# Stepwise mutation of a minibinder against a DinB family protein

The target is a DinB family protein from Streptomyces.

Target sequence: MTEHPHENPARAVTGMVDHVLALAATWTRWDGRPFESDDRVYTPHKAIRRVADHLVDHLAELEARLAGEEPQADHWHASASTTEADLAPFTQQDLDEARSRLTRLARIWANRLEALSDDQLDASPGEGWSFRELARHLEGSTYYADAVGELS

Starting binder sequence: RRRFYLFDDDAVVVVKRLLRDNGGRISLEELLREMKASFARPFIFDVLRFIRRHGSYEDLIEYVREYEE

All structures and outcomes here are computational predictions, not laboratory measurements.

## Step 1: F45I and D46Y

In binder helix 3, Phe45 lies against target Trp129, Glu133 and Arg136, while Asp46 touches Trp129 and hydrogen-bonds to target His137. The variant scores far below the starting design, which remains the current lead. No reliable binding mode emerges, and either the lost aromatic ring or the lost carboxylate could be responsible.

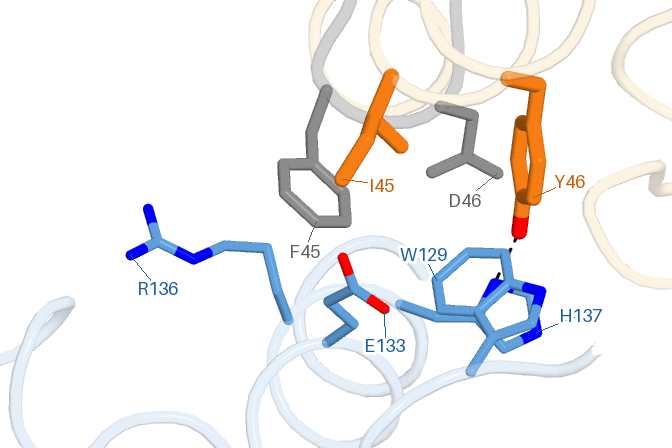
F45I and D46Y (old side chains gray, new orange) with target Trp129, Glu133, Arg136 and His137 (blue). Each close-up shows one of several predicted models, with close polar atoms joined by dashes; the text goes by what most predictions agree on, which may be fewer bonds.

## Step 2: R41M and R49M

Binder Arg41 touches target Met1. Binder Arg49 rests on target Trp129, forms a salt bridge with Glu133 and hydrogen-bonds to the Glu127 and Gly128 backbone. Predicted affinity falls sharply, and the binder's placement becomes uncertain. Methionine cannot reproduce the polar bonds of Arg49, probably the greater loss.

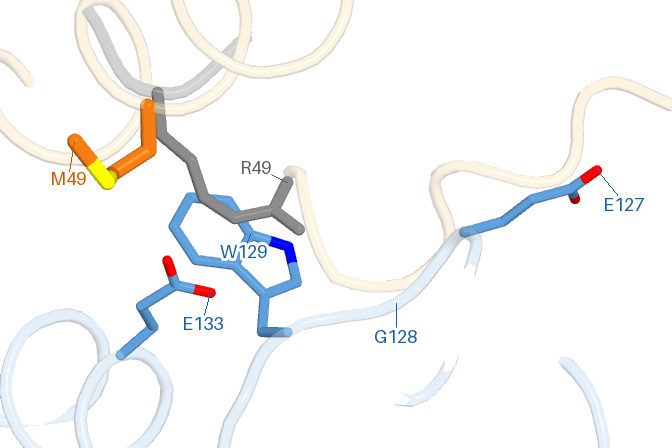
R49M with target Glu127, Gly128, Trp129 and Glu133.

## Step 3: V13Y and R49K

Val13, in binder helix 1, contacts target Asp38 and Arg40, and Arg49 links the target's Glu127–Trp129 loop to Glu133. The variant scores about level with the current lead and is not kept. Tyr13 still touches Arg40, and Lys49 retains the Trp129 contact and salt bridge without the backbone bonds. A positive charge may be the main requirement at position 49.

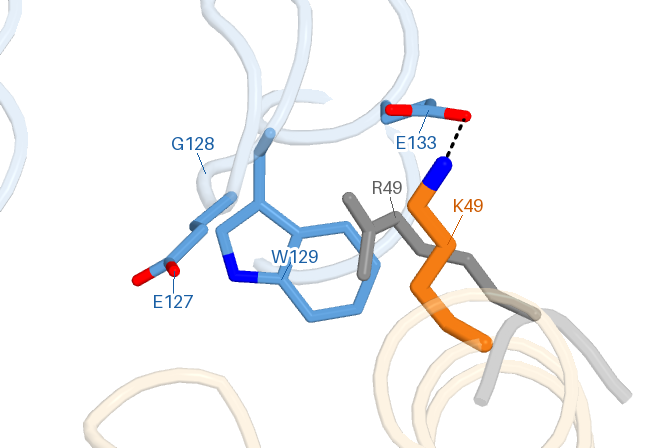
R49K beside target Glu127, Gly128, Trp129 and Glu133.

## Step 4: D10R and D46L

Asp10, in binder helix 1, pairs with target Arg40 and Arg50 and hydrogen-bonds to Tyr144, while binder Asp46 bonds to target His137. The calculation strongly disfavors replacing them and yields no dependable complex. Arg10 plausibly repels the two arginines, and the Leu46 side chain cannot hydrogen-bond.

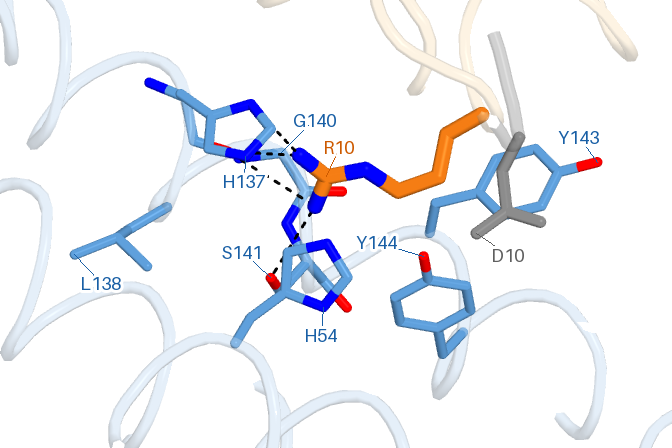
D10R with target residues including His54, His137, Tyr143 and Tyr144.

## Step 5: A40G and R52M

In binder helix 3, Ala40 grazes target Tyr143 and Arg52 forms a salt bridge with target Glu133. This pair scores far below the current lead, with no trustworthy placement. That bridge disappears in step 3 at no net cost, so glycine loosening the helix is a plausible cause.

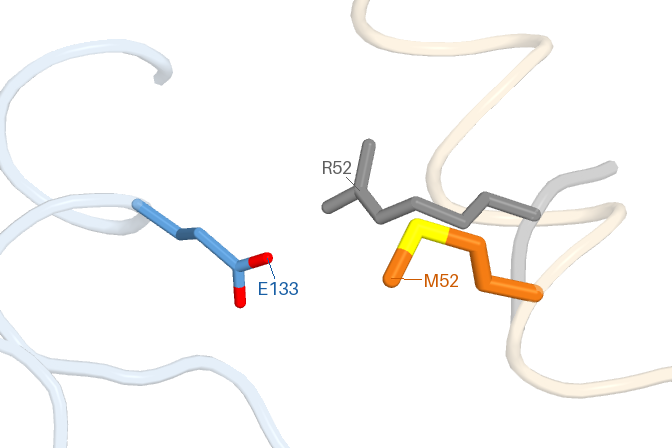
R52M near target Glu133, with the variant superimposed on the earlier pose.

## Step 6: Y5L and R53K

Binder loop residue Tyr5 contacts target His58, Asp74 and Trp129, while binder Arg53 bonds to target Ser124, Gly126 and Glu133. Predicted affinity is essentially unchanged, and the current lead stays. Leu5 keeps a backbone bond to Trp129 and meets target Glu61 and Gly128. Lys53 loses the Glu133 salt bridge but touches target Glu127. The new contacts may offset the losses.

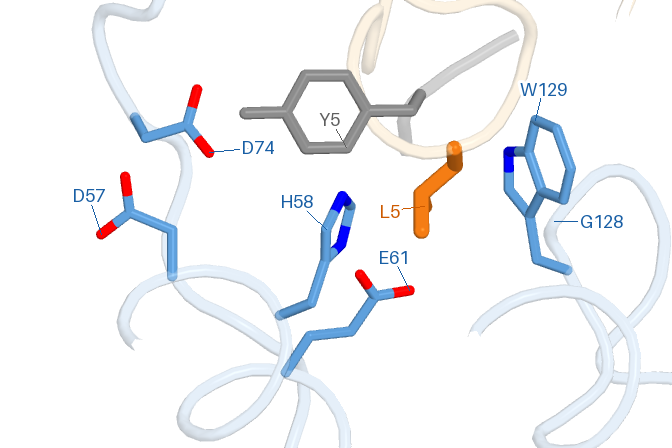
Y5L with target His58, Glu61, Asp74, Gly128 and Trp129.

## Step 7: L6F and V14P

Binder Leu6 brushes target Glu127 and Trp129, and binder Val14 sits against target Asp38. The variant scores below the current lead. Phe6 only skims Trp129 and Pro14 still meets Asp38, so contacts explain little. Proline, lacking a backbone hydrogen-bond donor, may strain helix 1.

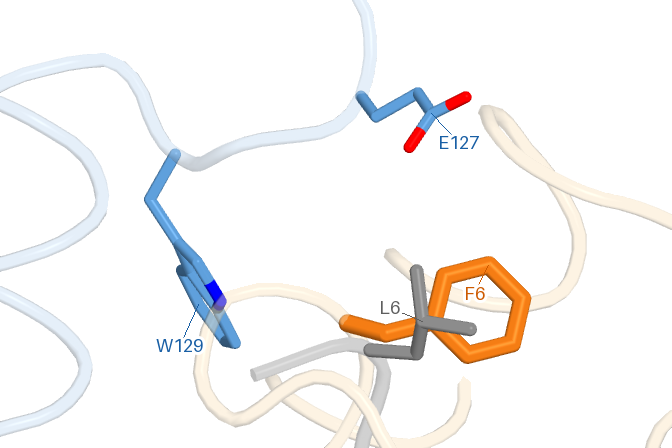
L6F near target Glu127 and Trp129.

## Step 8: R20I and R49P

Binder Arg20 and Arg49 form salt bridges with target Asp39 and Glu133, respectively. The mutations are heavily disfavored, leaving the binding mode unresolved. Both charges are gone, and proline probably also distorts helix 3.

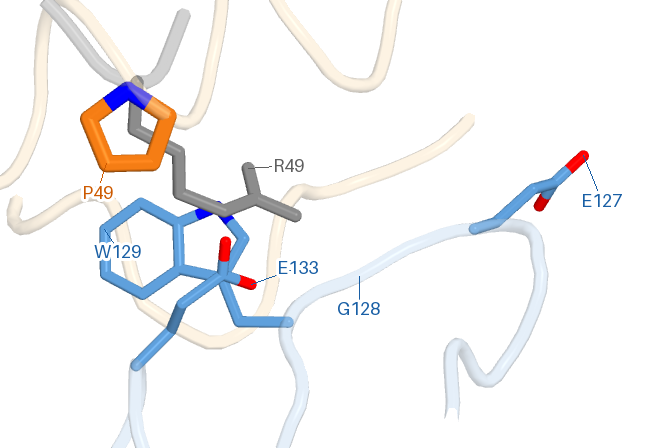
R49P alongside target Glu127, Gly128, Trp129 and Glu133.

## Step 9: V14E and F45L

Binder Val14 touches target Asp38, and binder Phe45 covers target Trp129, Glu133 and Arg136. Predicted affinity drops steeply, and the new contacts cannot be assigned reliably. Glu14 may repel Asp38, while Leu45, like isoleucine earlier, lacks a broad aromatic face.

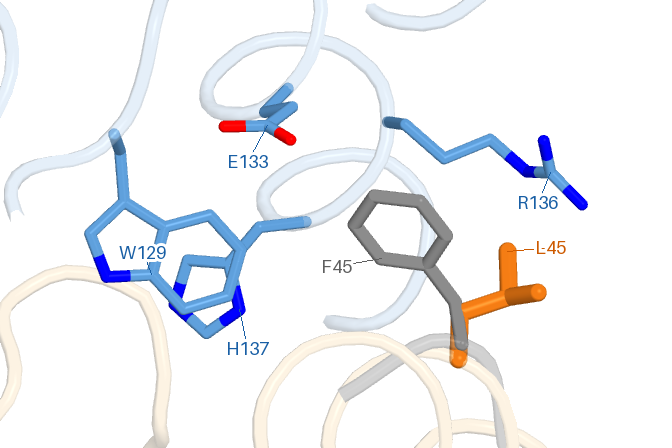
F45L with target Trp129, Glu133, Arg136 and His137, the variant overlaid on the earlier pose.

## Step 10: D8P and D46E

Binder loop residue Asp8 hydrogen-bonds to target His54 and His137, and binder Asp46 also bonds to His137. The variant scores above the starting design and becomes the current lead. Pro8 nestles against target Trp129 and His137, Glu46 hydrogen-bonds to both, and binder Glu69 gains a salt bridge with target Arg40. Proline may stiffen the loop while the longer acid reaches further, but their contributions are not separated.

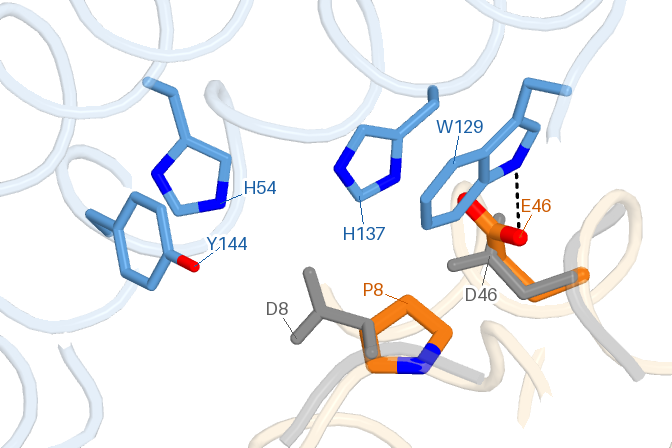
D8P and D46E with target His54, Trp129, His137 and Tyr144.

## Step 11: D10L and E46M

Binder Asp10 now bonds to target Arg40, Tyr42, Arg50 and Tyr144, and binder Glu46 to target Trp129 and His137. The calculation disfavors the variant by a wide margin. The binder shifts, with Leu10 against target Tyr143 and Tyr144, and Met46 against Trp129 and His137. Nonpolar contact apparently cannot replace the bonds these acids make.

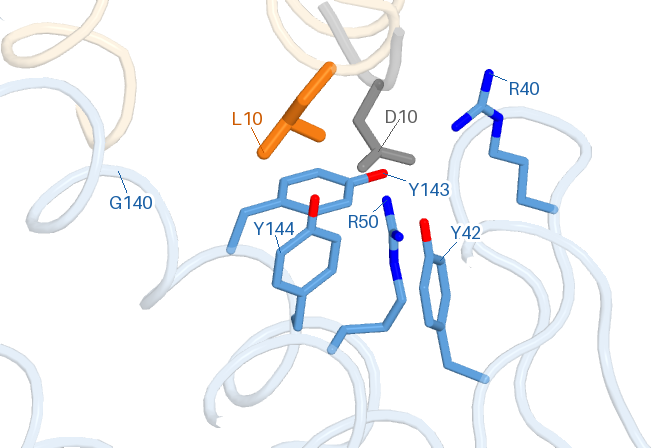
D10L among target Arg40, Tyr42, Arg50, Tyr143 and Tyr144.

## Step 12: V14D and R53K

Binder Val14 contacts target Asp38 and Tyr143, while binder Arg53 bonds to target Ser124 and Glu133. The result scores far below the current lead. Asp14 pairs with target Arg40, which loses its bridge to binder Glu69, and Lys53 bonds only to the target's Gly126 backbone. Because R53K is tolerated in step 6, an acid near Asp38 is the likelier cause.

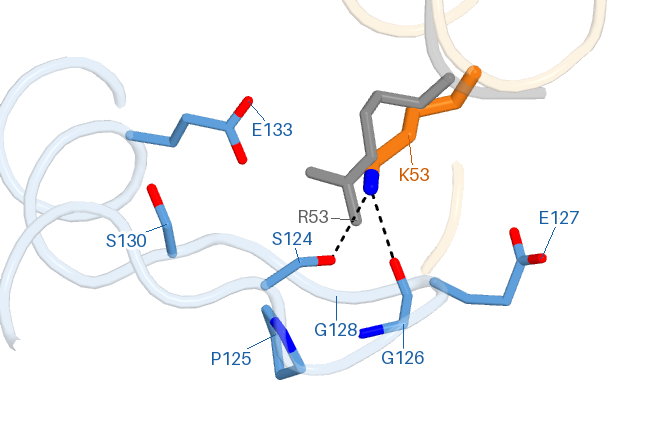
R53K with target residues including Ser124, Gly126, Glu127 and Glu133.

## Step 13: F4S and F43L

Binder loop residue Phe4 has no persistent target contact, whereas Phe43 in helix 3 leans on target Tyr143. A large fall in predicted affinity follows. Ser4 grazes target Trp129, Leu43 still meets Tyr143, and binder Asp10 and Glu46 each lose a hydrogen bond. Losing ring-to-ring contact may matter, though the contacts do not clearly explain so large a drop.

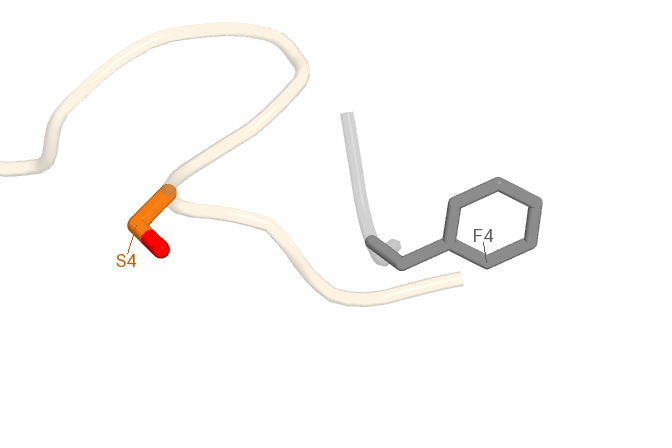
F4S, with the old binder overlaid on the new pose and no target residue close enough to draw.

## Step 14: F4W and F45P

Binder Phe4 lacks a stable partner, while binder Phe45 contacts target Glu133, Arg136 and His137. The pair is strongly disfavored. Trp4 finds no lasting contact, Pro45 reaches only Arg136, and binder Arg49 loses its bond to target Gly128. Proline probably both uncovers this patch and disturbs helix 3.

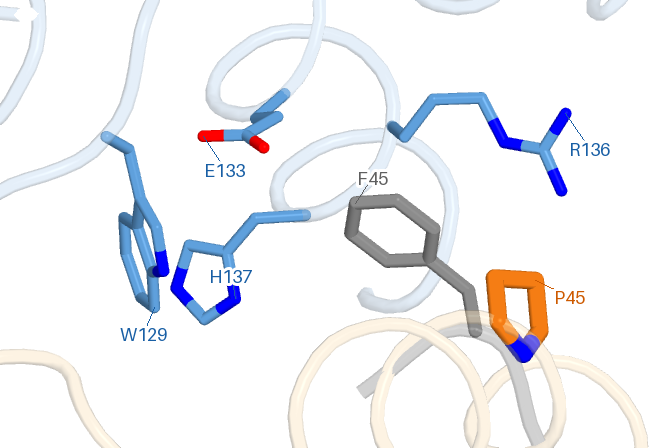
F45P facing target Trp129, Glu133, Arg136 and His137.

## Step 15: F39P and F45W

Binder Phe39 rests on target Tyr143, Asp146 and Ala147, and binder Phe45 on target Glu133, Arg136 and His137. Predicted affinity rises, and both mutations enter the current lead. Trp45 keeps the old contacts and adds target Trp129, while Pro39 retains Tyr143 and Asp146. The larger ring plausibly fills the patch better, and proline may be tolerated because it lies early in helix 3. The hydrogen bonds lost in step 13 also vanish here, so they are unlikely to explain that result alone.

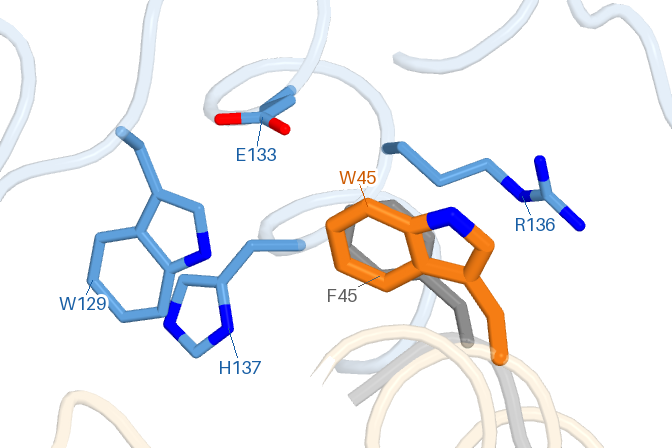
F45W with target Trp129, Glu133, Arg136 and His137.

## Step 16: F43Q and E69Q

Binder Phe43 touches target Tyr143, and the binder's terminal Glu69 pairs with target Arg40. The variant scores far below the current lead and cannot be placed with confidence. Glutamine offers neither a ring nor a charge, and either loss could contribute.

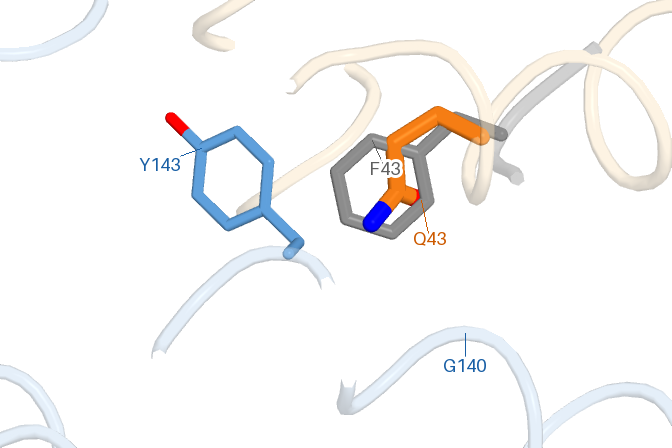
F43Q near target Gly140 and Tyr143, with the variant superimposed on the earlier pose.

## Step 17: Y5F and P42A

Binder Tyr5 now has no consistent target contact, and Pro42 in helix 3 sits against target Gly140. The calculation favors the variant, which becomes the current lead. Phe5 meets target Glu127, and Ala42 touches Gly140 and target Tyr143. Binder Leu6 gains a backbone-to-backbone hydrogen bond with Glu127, and binder Arg41 a salt bridge with target Asp146. Alanine may regularize the helix while Phe5 settles the loop, though neither is tested alone.

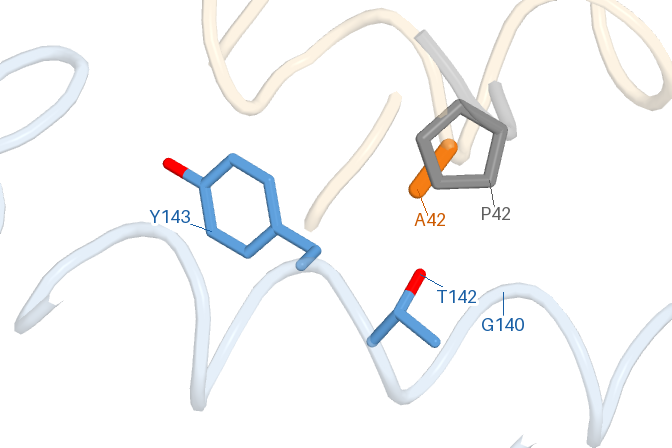
P42A beside target Gly140, Thr142 and Tyr143.

## The best design and what the target favors

The best design carries Y5F, D8P, F39P, P42A, F45W and D46E. It scores far above the start, with a confidently predicted interface.

Final sequence: RRRFFLFPDDAVVVVKRLLRDNGGRISLEELLREMKASPARAFIWEVLRFIRRHGSYEDLIEYVREYEE

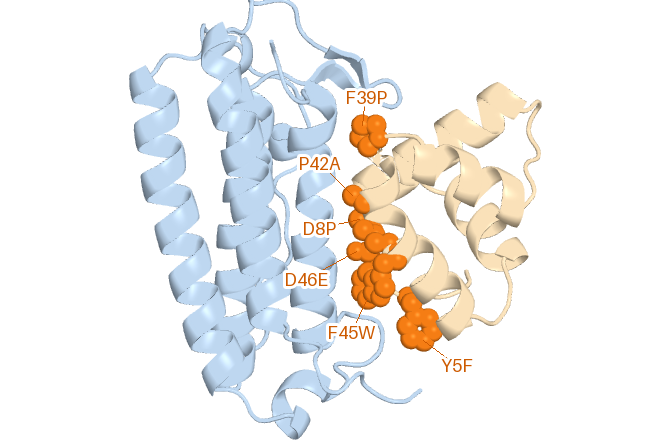
The final complex, with the target pale blue, the binder pale orange and side chains that differ from the start as orange spheres.

Because mutations come in pairs, preferences at single positions are inferred. Around target Trp129, Glu133 and His137, the predictions favor a large aromatic at binder position 45, a hydrogen-bonding acid at 46 and a positive charge at 49, with Pro8 alongside. Near target Gly140 and Tyr143, they favor a small, helix-friendly residue at binder position 42 and phenylalanine at 43. In helix 1, they favor Asp10 facing target Arg40 and Arg50, and nonpolar Val14 beside target Asp38, while binder Arg17 and Arg20 pair with target Asp38 and Asp39.

The predictions disfavor variants that remove the acids at binder positions 10 and 46, neutralize 49, put an acid at 14, or lose the rings at 43 or 45. Proline depends on location: it appears in favored designs at loop position 8 and early in helix 3 at 39, but in disfavored ones at helical positions 14, 45 and 49.